Q: The target is a treble clef zinc finger domain-containing protein from Coprococcus: MLAGYNDLATTDKNLLSDWDYEQNRIQPTEVSRTSAKRAWWKCRHGHSWSMKINERTILGKGCRICEQEYLSVFPAFALSYYSHIKGLKIELGSDRVLGIPLDTYIPSEQVAIEVNSGSEDMEILKEHLCQQRGIKRIKLPMKTNETEIAYAQRIKAAFQSVHIFITSDTEEDVGTIRNVFENWRNSQ
The starting nanobody, numbered sequentially, is: QVQLVESGGGLVQPGGSLRLSCAASGIRLYLLLSGWYRQAPGKQRELVARSLSDGTTKYADSVKGRFTISRDNDKSTVYLQMNSLKPEDTAVYYCNIFAGPRGRRKFAYSWGQGTQVTVSS

Co-folded model of the target and the binder:
């Protein structure tokens, strides 16, 4: 290993801000980007994790905690984004129609789009209350290992089922949604 | 429940100007998505202008060069400067926002009640 030539600190300078100098005994000048050694990483939001060097450099993996936080809110961001670009009136997290919250309610269509699951009893109650009121309930949880693009396509299909047609490019949409989220997170 | 207060509408002669404001009442929010829509009698609601937190903007073709959207995140306020107004700009103007929390507050999606803009000689 030649420090200043093929070491991690030379080949992957953008990762050095995440290197946890307090927890790591080994330095970025002492390992290559292909190393299978685990290192401690700390992201700009304060999350610490252990990950192989080559998972960062070759597989492009980052802070899993940050990604999980983003994916946990991605459904709400995407629904709000598409509602916004279509000029659609929706109610987010409102208890107005049932007395208990609905994730997203579209009054003009009497449709609820639900991206989260509650307890079994709560799901039974919601289904009953919606049926009583003539509200169609579309359950749209993001699947394990589903990409944002695939999920956004499912959102578009759900809107299409109630005659709301979203013609924007899905890959561009997902990029925009992530940029909007990251701008908010970075301003915190 | 975020309430939006729209203001700045009114009656104006062709060629005149108005500035619309849309502010979140009583709390400060980070504006993620913001925009103005309008609806004339007998017509569908249409986009006028939108501004996203990443700096991108979009305008309806009919208002490009005449209208400018802007925002002030410190005041949680969205503005629409309308210049060179024409009779066909007559409509109710609605503000729409999607806002991120400050602290532990939840995300909010809200519409204003609308403000009338009338352009006539």
């Amino acid at each position: 290993m030649l420090a200043g030539y093929n070491d991690l600190a030379t080949t992957d300078k953008n990762l050095l801000s995440d290197w946890d100098y307090e927890q790591n005994r080994i330095q970025p000048t002492e390992v290559s980007r292909t190393s299978a050694k685990r290192a401690w990483w700390k992201c700009r939001h304060g999350h610490s994790w252990s990950m192989k060097i080559n998972e960062r450099t070759i597989l492009g993996k980052g802070c899993r905690i940050c990604e999980q936080e983003y994916l946990s809110v991605f459904p709400a961001f995407a629904l709000s984004y598409y509602s916004h670009i279509k000029g659609l009136k929706i109610e987010l997290g409102s208890d107005r129609v049932l007395g208990i919250p609905l994730d997203t309610y579209i009054p003009s269509e009497q449709v609820a789009i639900e991206v989260n699951s509650g307890s079994e009893d709560m799901e039974i109650l919601k289904e009953h209350l919606c049926q009583q009121r003539g509200i169609k309930r579309i359950k749209l949880p993001m699947k394990t290992n589903e990409t944002e693009i695939a999920y956004a396509q499912r959102i578009k299909a759900a809107f299409q089922s109630v005659h709301i047609f979203i013609t924007s490019d899905t890959e561009e949409d997902v990029g925009t949604i992530r940029n909007v989220f990251e701008n908010w997170r970075n301003s915190q | 429940q975020v309430q939006l207060v729209e203001s700045g509408g009114g009656l104006v002669q062709p060629g005149g100007s108005l500035r619309l404001s849309c502010a979140a009442s009583g709390i400060r929010l980070y504006l993620l998505l913001s925009g103005w829509y309008r609806q004339a009698p007998g017509k569908q609601r249409e986009l006028v202008a939108r501004s996203l937190s990443d700096g991108t903007t979009k305008y309806a073709d009919s208002v490009k060069g005449r209208f400018t959207i802007s925002r002030d995140n410190d005041k949680s306020t969205v503005y629409l400067q309308m210049n060179s107004l024409k009779p066909e700009d007559t409509a109710v103007y609605y503000c729409n926002i999607f806002a991120g929390p400050r602290g532990r507050r939840k995300f909010a999606y809200s519409w204003g009640q609308g403000t009338q803009v009338t352009v006539s000689s």

A: All structures here, and all verdicts on binding, are computed rather than measured.

Q: Is binding to the target worse or better with D54L, in the binder's CDR2?

A: Far worse, by prediction. The aspartate only grazes the target's T176, N179 and N183, and with leucine the complex cannot be placed reliably. A greasy side chain may suit this polar patch poorly, though such faint contacts hardly explain so large a drop.

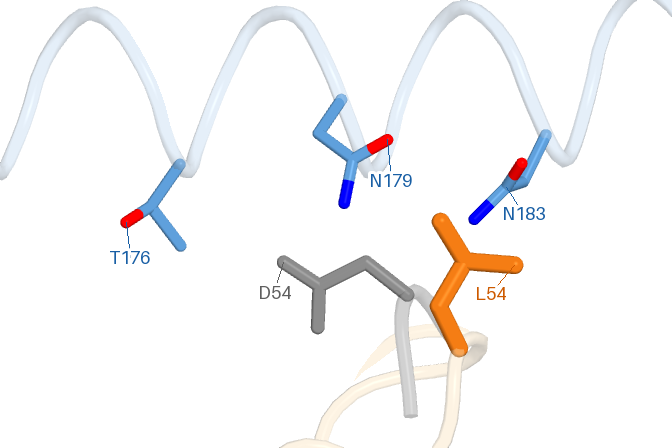
The binder's D54L, old side chain gray and new orange, with target residues T176, N179 and N183 in blue. In every panel, a dashed line is a polar contact in that particular model; some don't hold up in repeat predictions, and the text doesn't count them.

Q: Does pairing K58N in CDR2 with R104S in CDR3 gain or lose affinity?

A: It gains predicted affinity and becomes the best design so far. Position 58 makes no lasting contact either way, while S104, unlike the arginine, brushes the target's W184. The binder's S53 gains a hydrogen bond to the target's V180 backbone, and its D54 settles against N179 and V180. Both substitutions remove positive charge, but neither can be credited alone.

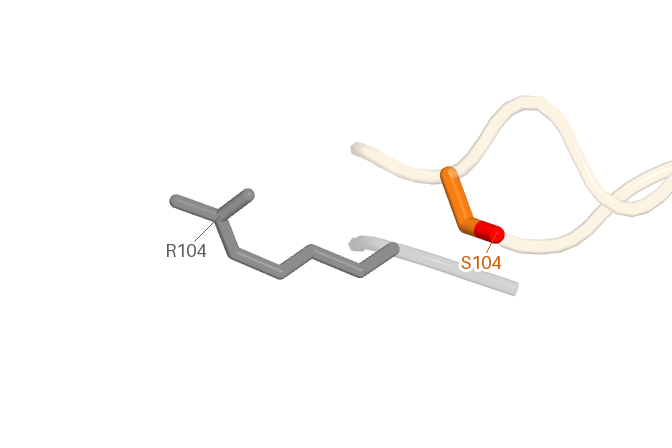
The binder's R104S, with no target residue near enough to draw.

Q: In which direction does A108I, in CDR3, push binding?

A: Upward in the prediction, so it joins K58N and R104S in the best design so far. Alanine has no stable contact, whereas isoleucine just reaches the target's hydrophobic L92. The binder's S53 and D54 lose their new contacts with target V180, so the contacts leave the gain largely unexplained.

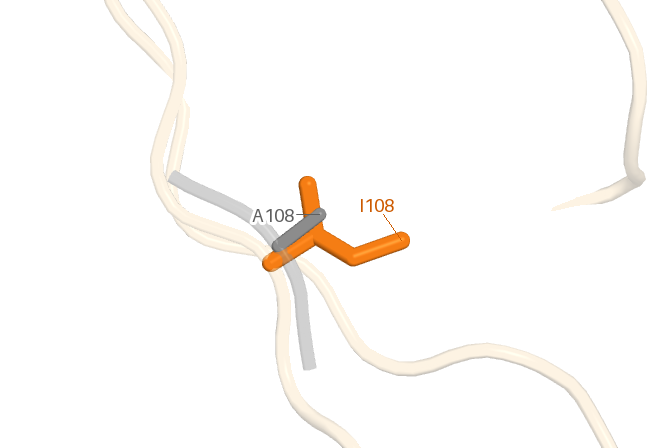
The binder's A108I, with no target residue within drawing range.

Q: F98L with Y109R, both in CDR3: keep or toss?

A: Toss; predicted binding falls steeply, and no dependable complex emerges. The binder's F98 rests on the target's F77, S80 and L92. Its Y109 lies against S80, S83, H84, I90 and L92 and hydrogen-bonds to the backbone of S83, H84 and L88. Losing both rings probably undermines this partly hydrophobic patch.

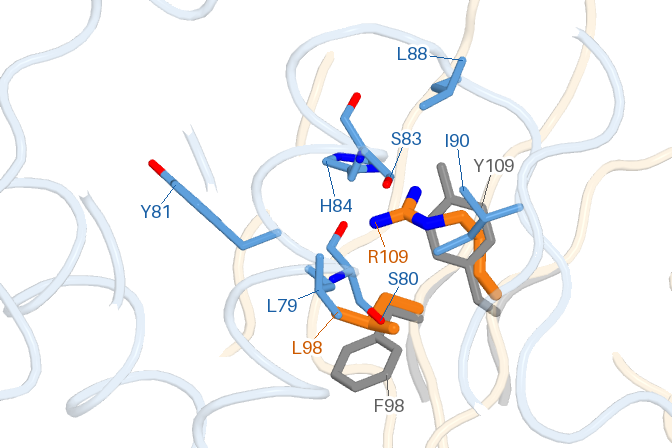
The binder's Y109R and F98L, laid onto the earlier design's pose, near target S80, S83, H84, L88 and I90.

Q: After S53T in CDR2, does the binder hold the target more or less avidly?

A: Less avidly, the prediction suggests. Serine bonds to the target's N183 through its own backbone; threonine also bonds to N183 and presses against it. However, the binder's L33, D54 and F98 lose touch with target V180, N179 and L92, respectively. The extra methyl may nudge the binder out of place.

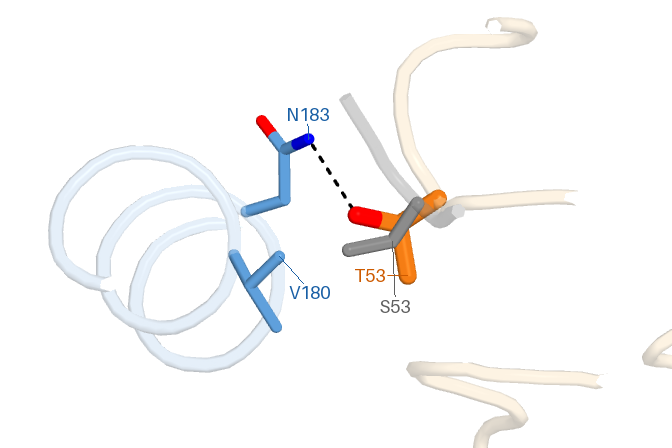
The binder's S53T beside target V180 and N183.

Q: Is binding worse or better with Y30W in CDR1 plus Y109M?

A: Much worse, as modelled. The binder's Y30 lies against the target's N183, W184 and S187; tryptophan keeps the latter two and hydrogen-bonds to N183. Methionine still meets target S80, I90 and L92 but makes none of the tyrosine's backbone bonds. That loss is the likelier cause, though the pairing leaves it uncertain.

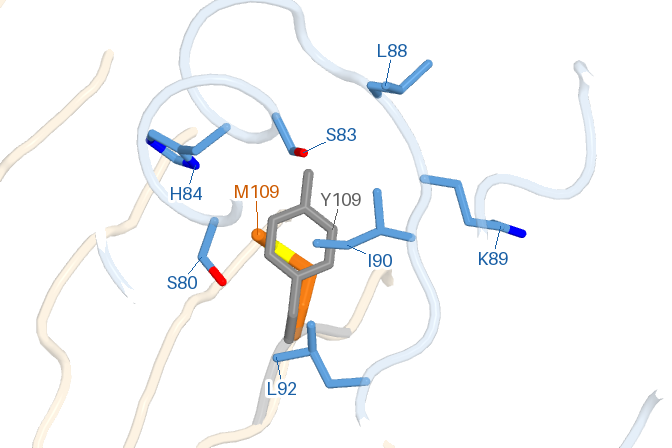
The binder's Y109M among target S80, S83, H84, L88, I90 and L92.

Q: Does the R50Y variant, in CDR2, gain or lose affinity against the best design so far?

A: It loses predicted affinity. Both side chains lean on the target's H84 and I85, but only arginine hydrogen-bonds to the I85 backbone. Despite new contacts nearby, the binder's Y37 and Y109 also lose bonds to the backbone of target I85 and S83. Arginine plausibly suits the exposed carbonyls where this helix ends.

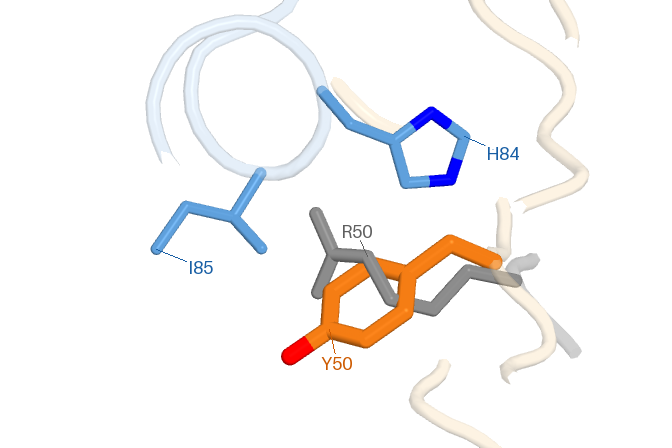
The binder's R50Y against target H84 and I85.

Q: Which way does N96D, in CDR3, push binding?

A: Downward, by computation. Aspartate keeps asparagine's hydrogen bond to the target's H84, and the binder's Y37 gains contact there, but both Y37 and R50 lose their bonds to the target's I85 backbone. A negative charge may disturb this polar network.

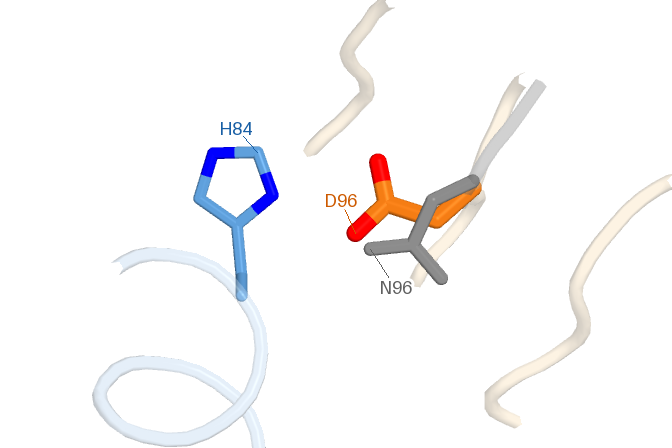
The binder's N96D next to target H84.

Q: R102S with Y109E, both in CDR3: keep or toss?

A: Toss; modelled binding worsens greatly. Serine hydrogen-bonds to the target's Q188, which arginine only skims. Glutamate bonds to target H84 and still touches I90 and L92, but tyrosine's backbone bonds vanish, as does the bond from the binder's W111 to target L88. A charge beside hydrophobic residues is the more probable culprit.

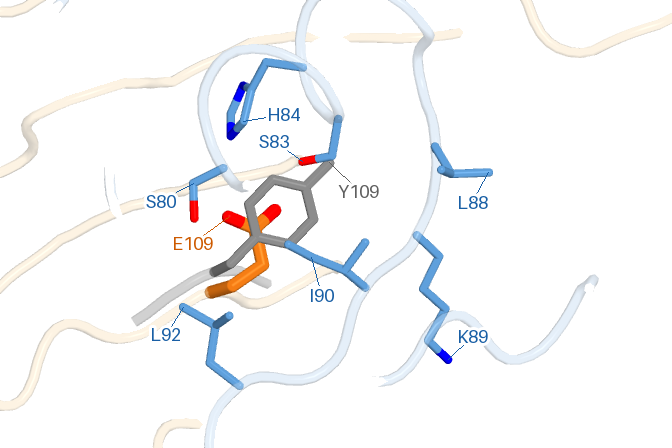
The binder's Y109E near target S80, H84, L88, I90 and L92.

Q: After Y30A, is the target bound more or less avidly?

A: Far less avidly, in the prediction. Alanine touches the target's W184 and bonds to it through the binder's backbone, but gives up N183 and S187. The binder's S53 also loses its bond to N183. A methyl group seems too small to cover this stretch of helix.

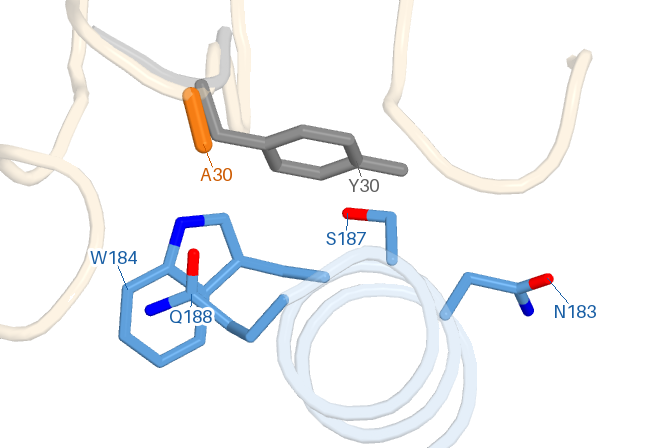
The binder's Y30A with target N183, W184, S187 and Q188.

Q: Is binding worse or better with Y30F plus F107L in CDR3?

A: Predicted to be much worse. Both keep their target partners: N183, W184 and S187 for position 30, and F77 and W184 for 107. Elsewhere, the binder's R50, D54 and F98 each give up a contact. The missing hydroxyl or the missing ring could matter, but the contacts do not say which.

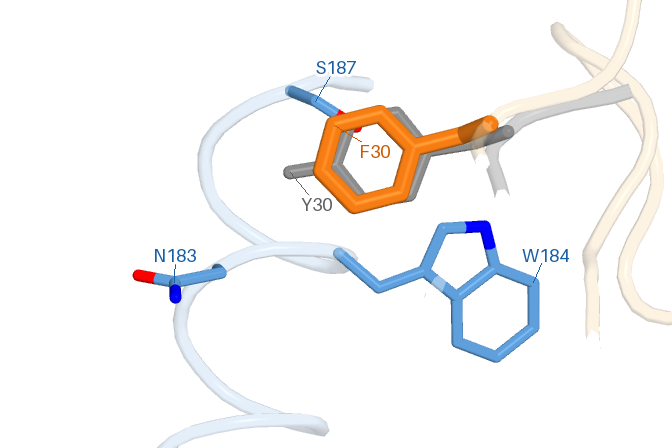
The binder's Y30F alongside target N183, W184 and S187.

Q: Does combining S53N with R102H gain or lose affinity?

A: It is expected to lose affinity. Asparagine trades serine's bond to the target's N183 for a bond to the V180 backbone and contact with that residue, while histidine loses arginine's faint touch on Q188. The binder's Y30 also slips off N183. As with threonine, extra bulk at 53 may hurt, though R102H could contribute.

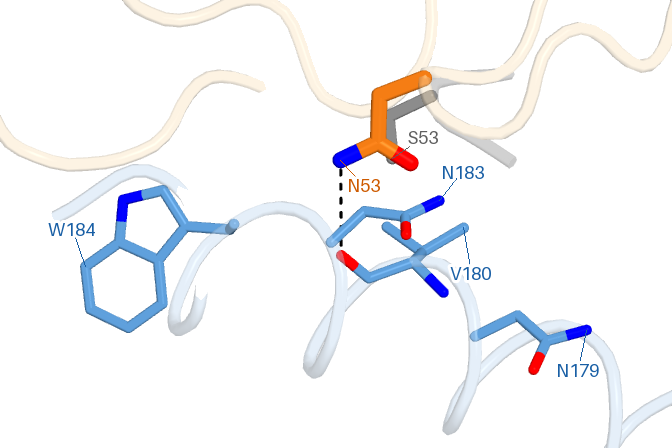
The binder's S53N near target N179, V180, N183 and W184.

Q: In which direction does R50F push binding?

A: Downward, as computed. Like tyrosine, phenylalanine stays against the target's H84 and I85 but lacks the bond to the I85 backbone, and the binder's Y37 and Y109 again lose bonds. Together, these variants suggest that a ring cannot replace arginine's hydrogen bonding.

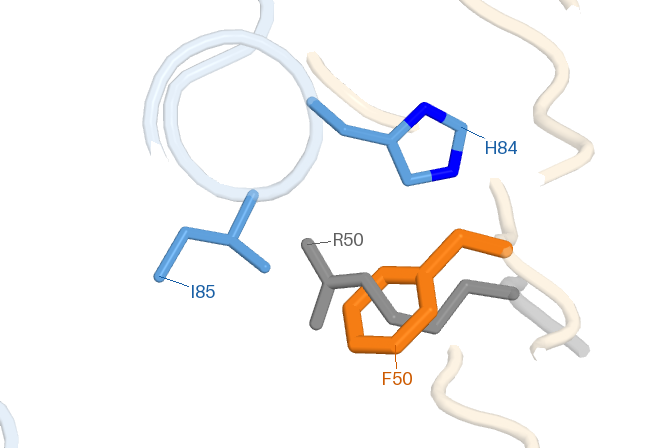
The binder's R50F beside target H84 and I85.

Q: G35D in CDR1 with F98S: keep or toss?

A: Toss; predicted binding drops sharply. Aspartate bonds to the target's H84, which glycine hardly reaches, and serine bonds to S80 and H84. But phenylalanine's contacts with target F77 and L92 disappear, and the binder's F107 leaves W184. The new bonds apparently cannot repay the lost hydrophobic contact, though the aspartate may also be harmful.

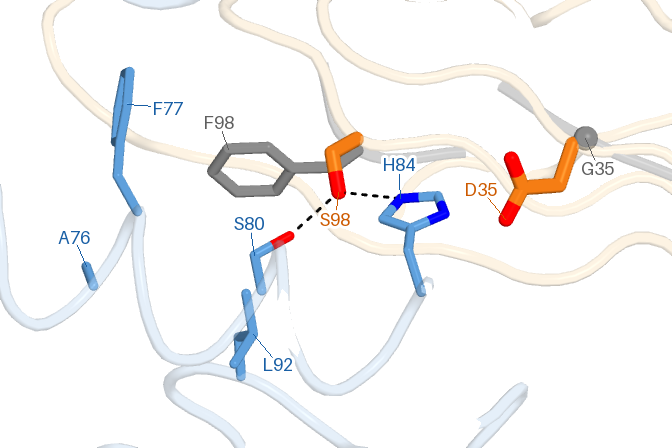
The binder's F98S and G35D around target F77, S80, H84 and L92.

Q: After Y109I, does the binder bind more or less avidly?

A: Much less avidly, by prediction, with no trustworthy placement on the target. This substitution isolates position 109 and suggests that hydrophobicity is not enough. Tyrosine offers both a broad ring for the target's I90 and L92 and a hydroxyl for the backbone, a combination that arginine, methionine and glutamate also lack.

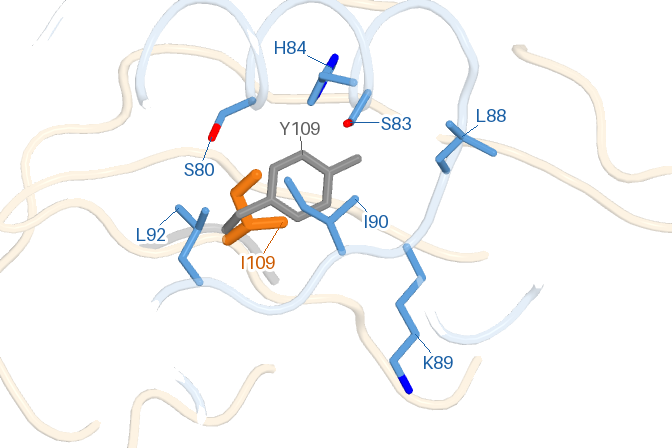
The binder's Y109I amid target S80, S83, H84, L88, I90 and L92.

Q: Is binding worse or better with G100H, in CDR3?

A: Neither; predicted binding is about the same, and the substitution is not carried forward. Histidine rests on and bonds to the target's W184, which glycine only brushes. Meanwhile, the binder's Y30 loses target N183 and its G103 loses a bond to Q188, perhaps cancelling the gain.

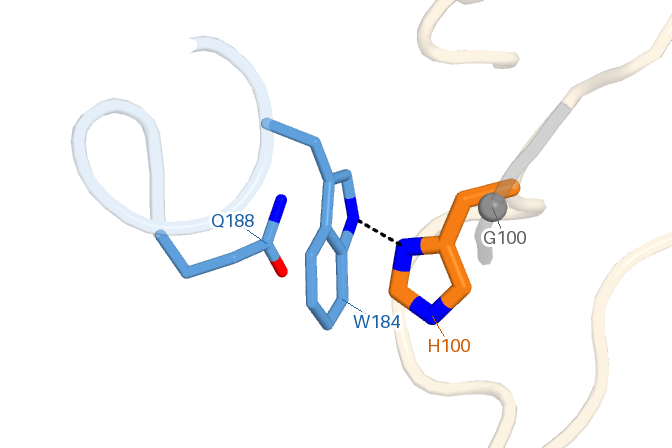
The binder's G100H near target W184 and Q188.

Q: Does the N96Y variant gain or lose affinity?

A: It loses heavily in the prediction, which finds no convincing complex. Tyrosine is probably too bulky for the spot where asparagine bonds to the target's H84. Taken with N96D, this points to a small, neutral, polar side chain.

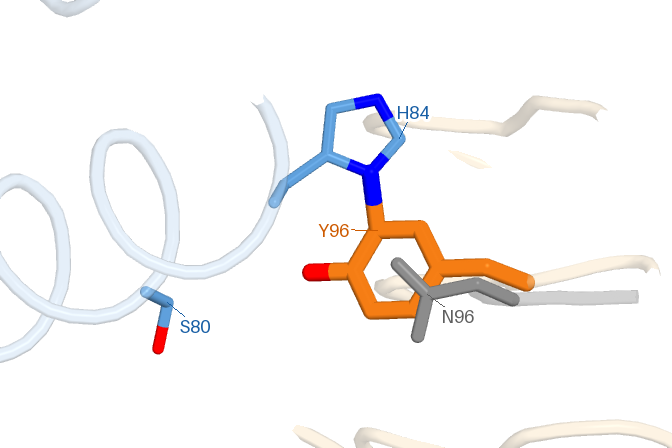
The binder's N96Y by target S80 and H84.

Q: Which design comes out best overall?

A: The one carrying K58N, R104S and A108I, predicted to bind far better than the start: QVQLVESGGGLVQPGGSLRLSCAASGIRLYLLLSGWYRQAPGKQRELVARSLSDGTTNYADSVKGRFTISRDNDKSTVYLQMNSLKPEDTAVYYCNIFAGPRGSRKFIYSWGQGTQVTVSS

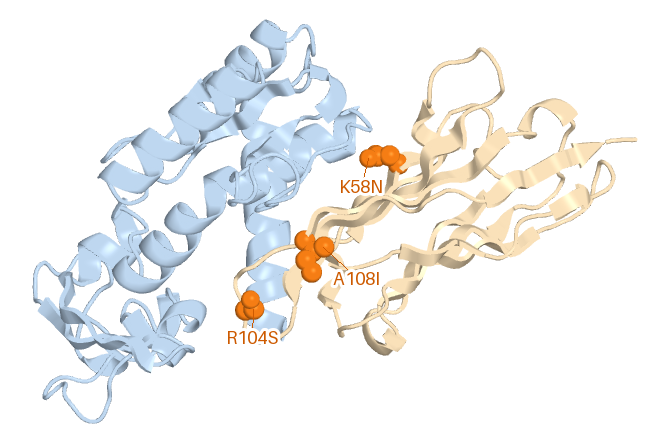
The final complex, target pale blue and binder pale orange, with side chains that differ from the start as orange spheres.

Q: What does this target want from a binder?

A: The predictions favor tyrosine at binder position 109, reaching the target's helix end and adjoining loop from S80 to L92, and a large side chain at 30, with tyrosine faring best, across target N183, W184 and S187. They also appear to favor the binder's F98 and F107 against target F77, although these are changed only in pairs.

Around the target's H84 and I85, they favor hydrogen bonding from the binder's R50 and neutral N96. Beside the target's N179 and N183, they favor the binder's small S53 and polar D54. The binder's L32, L33, Y37 and W111 also line the modelled interface, and its R105 forms a salt bridge with target E69, but none of these is varied.

The predicted gains come from positions with little direct contact. The predictions argue against shrinking the aromatic anchors, putting rings at 50 or 96, or adding charge at 96, and a new hydrogen bond is no guarantee of improvement.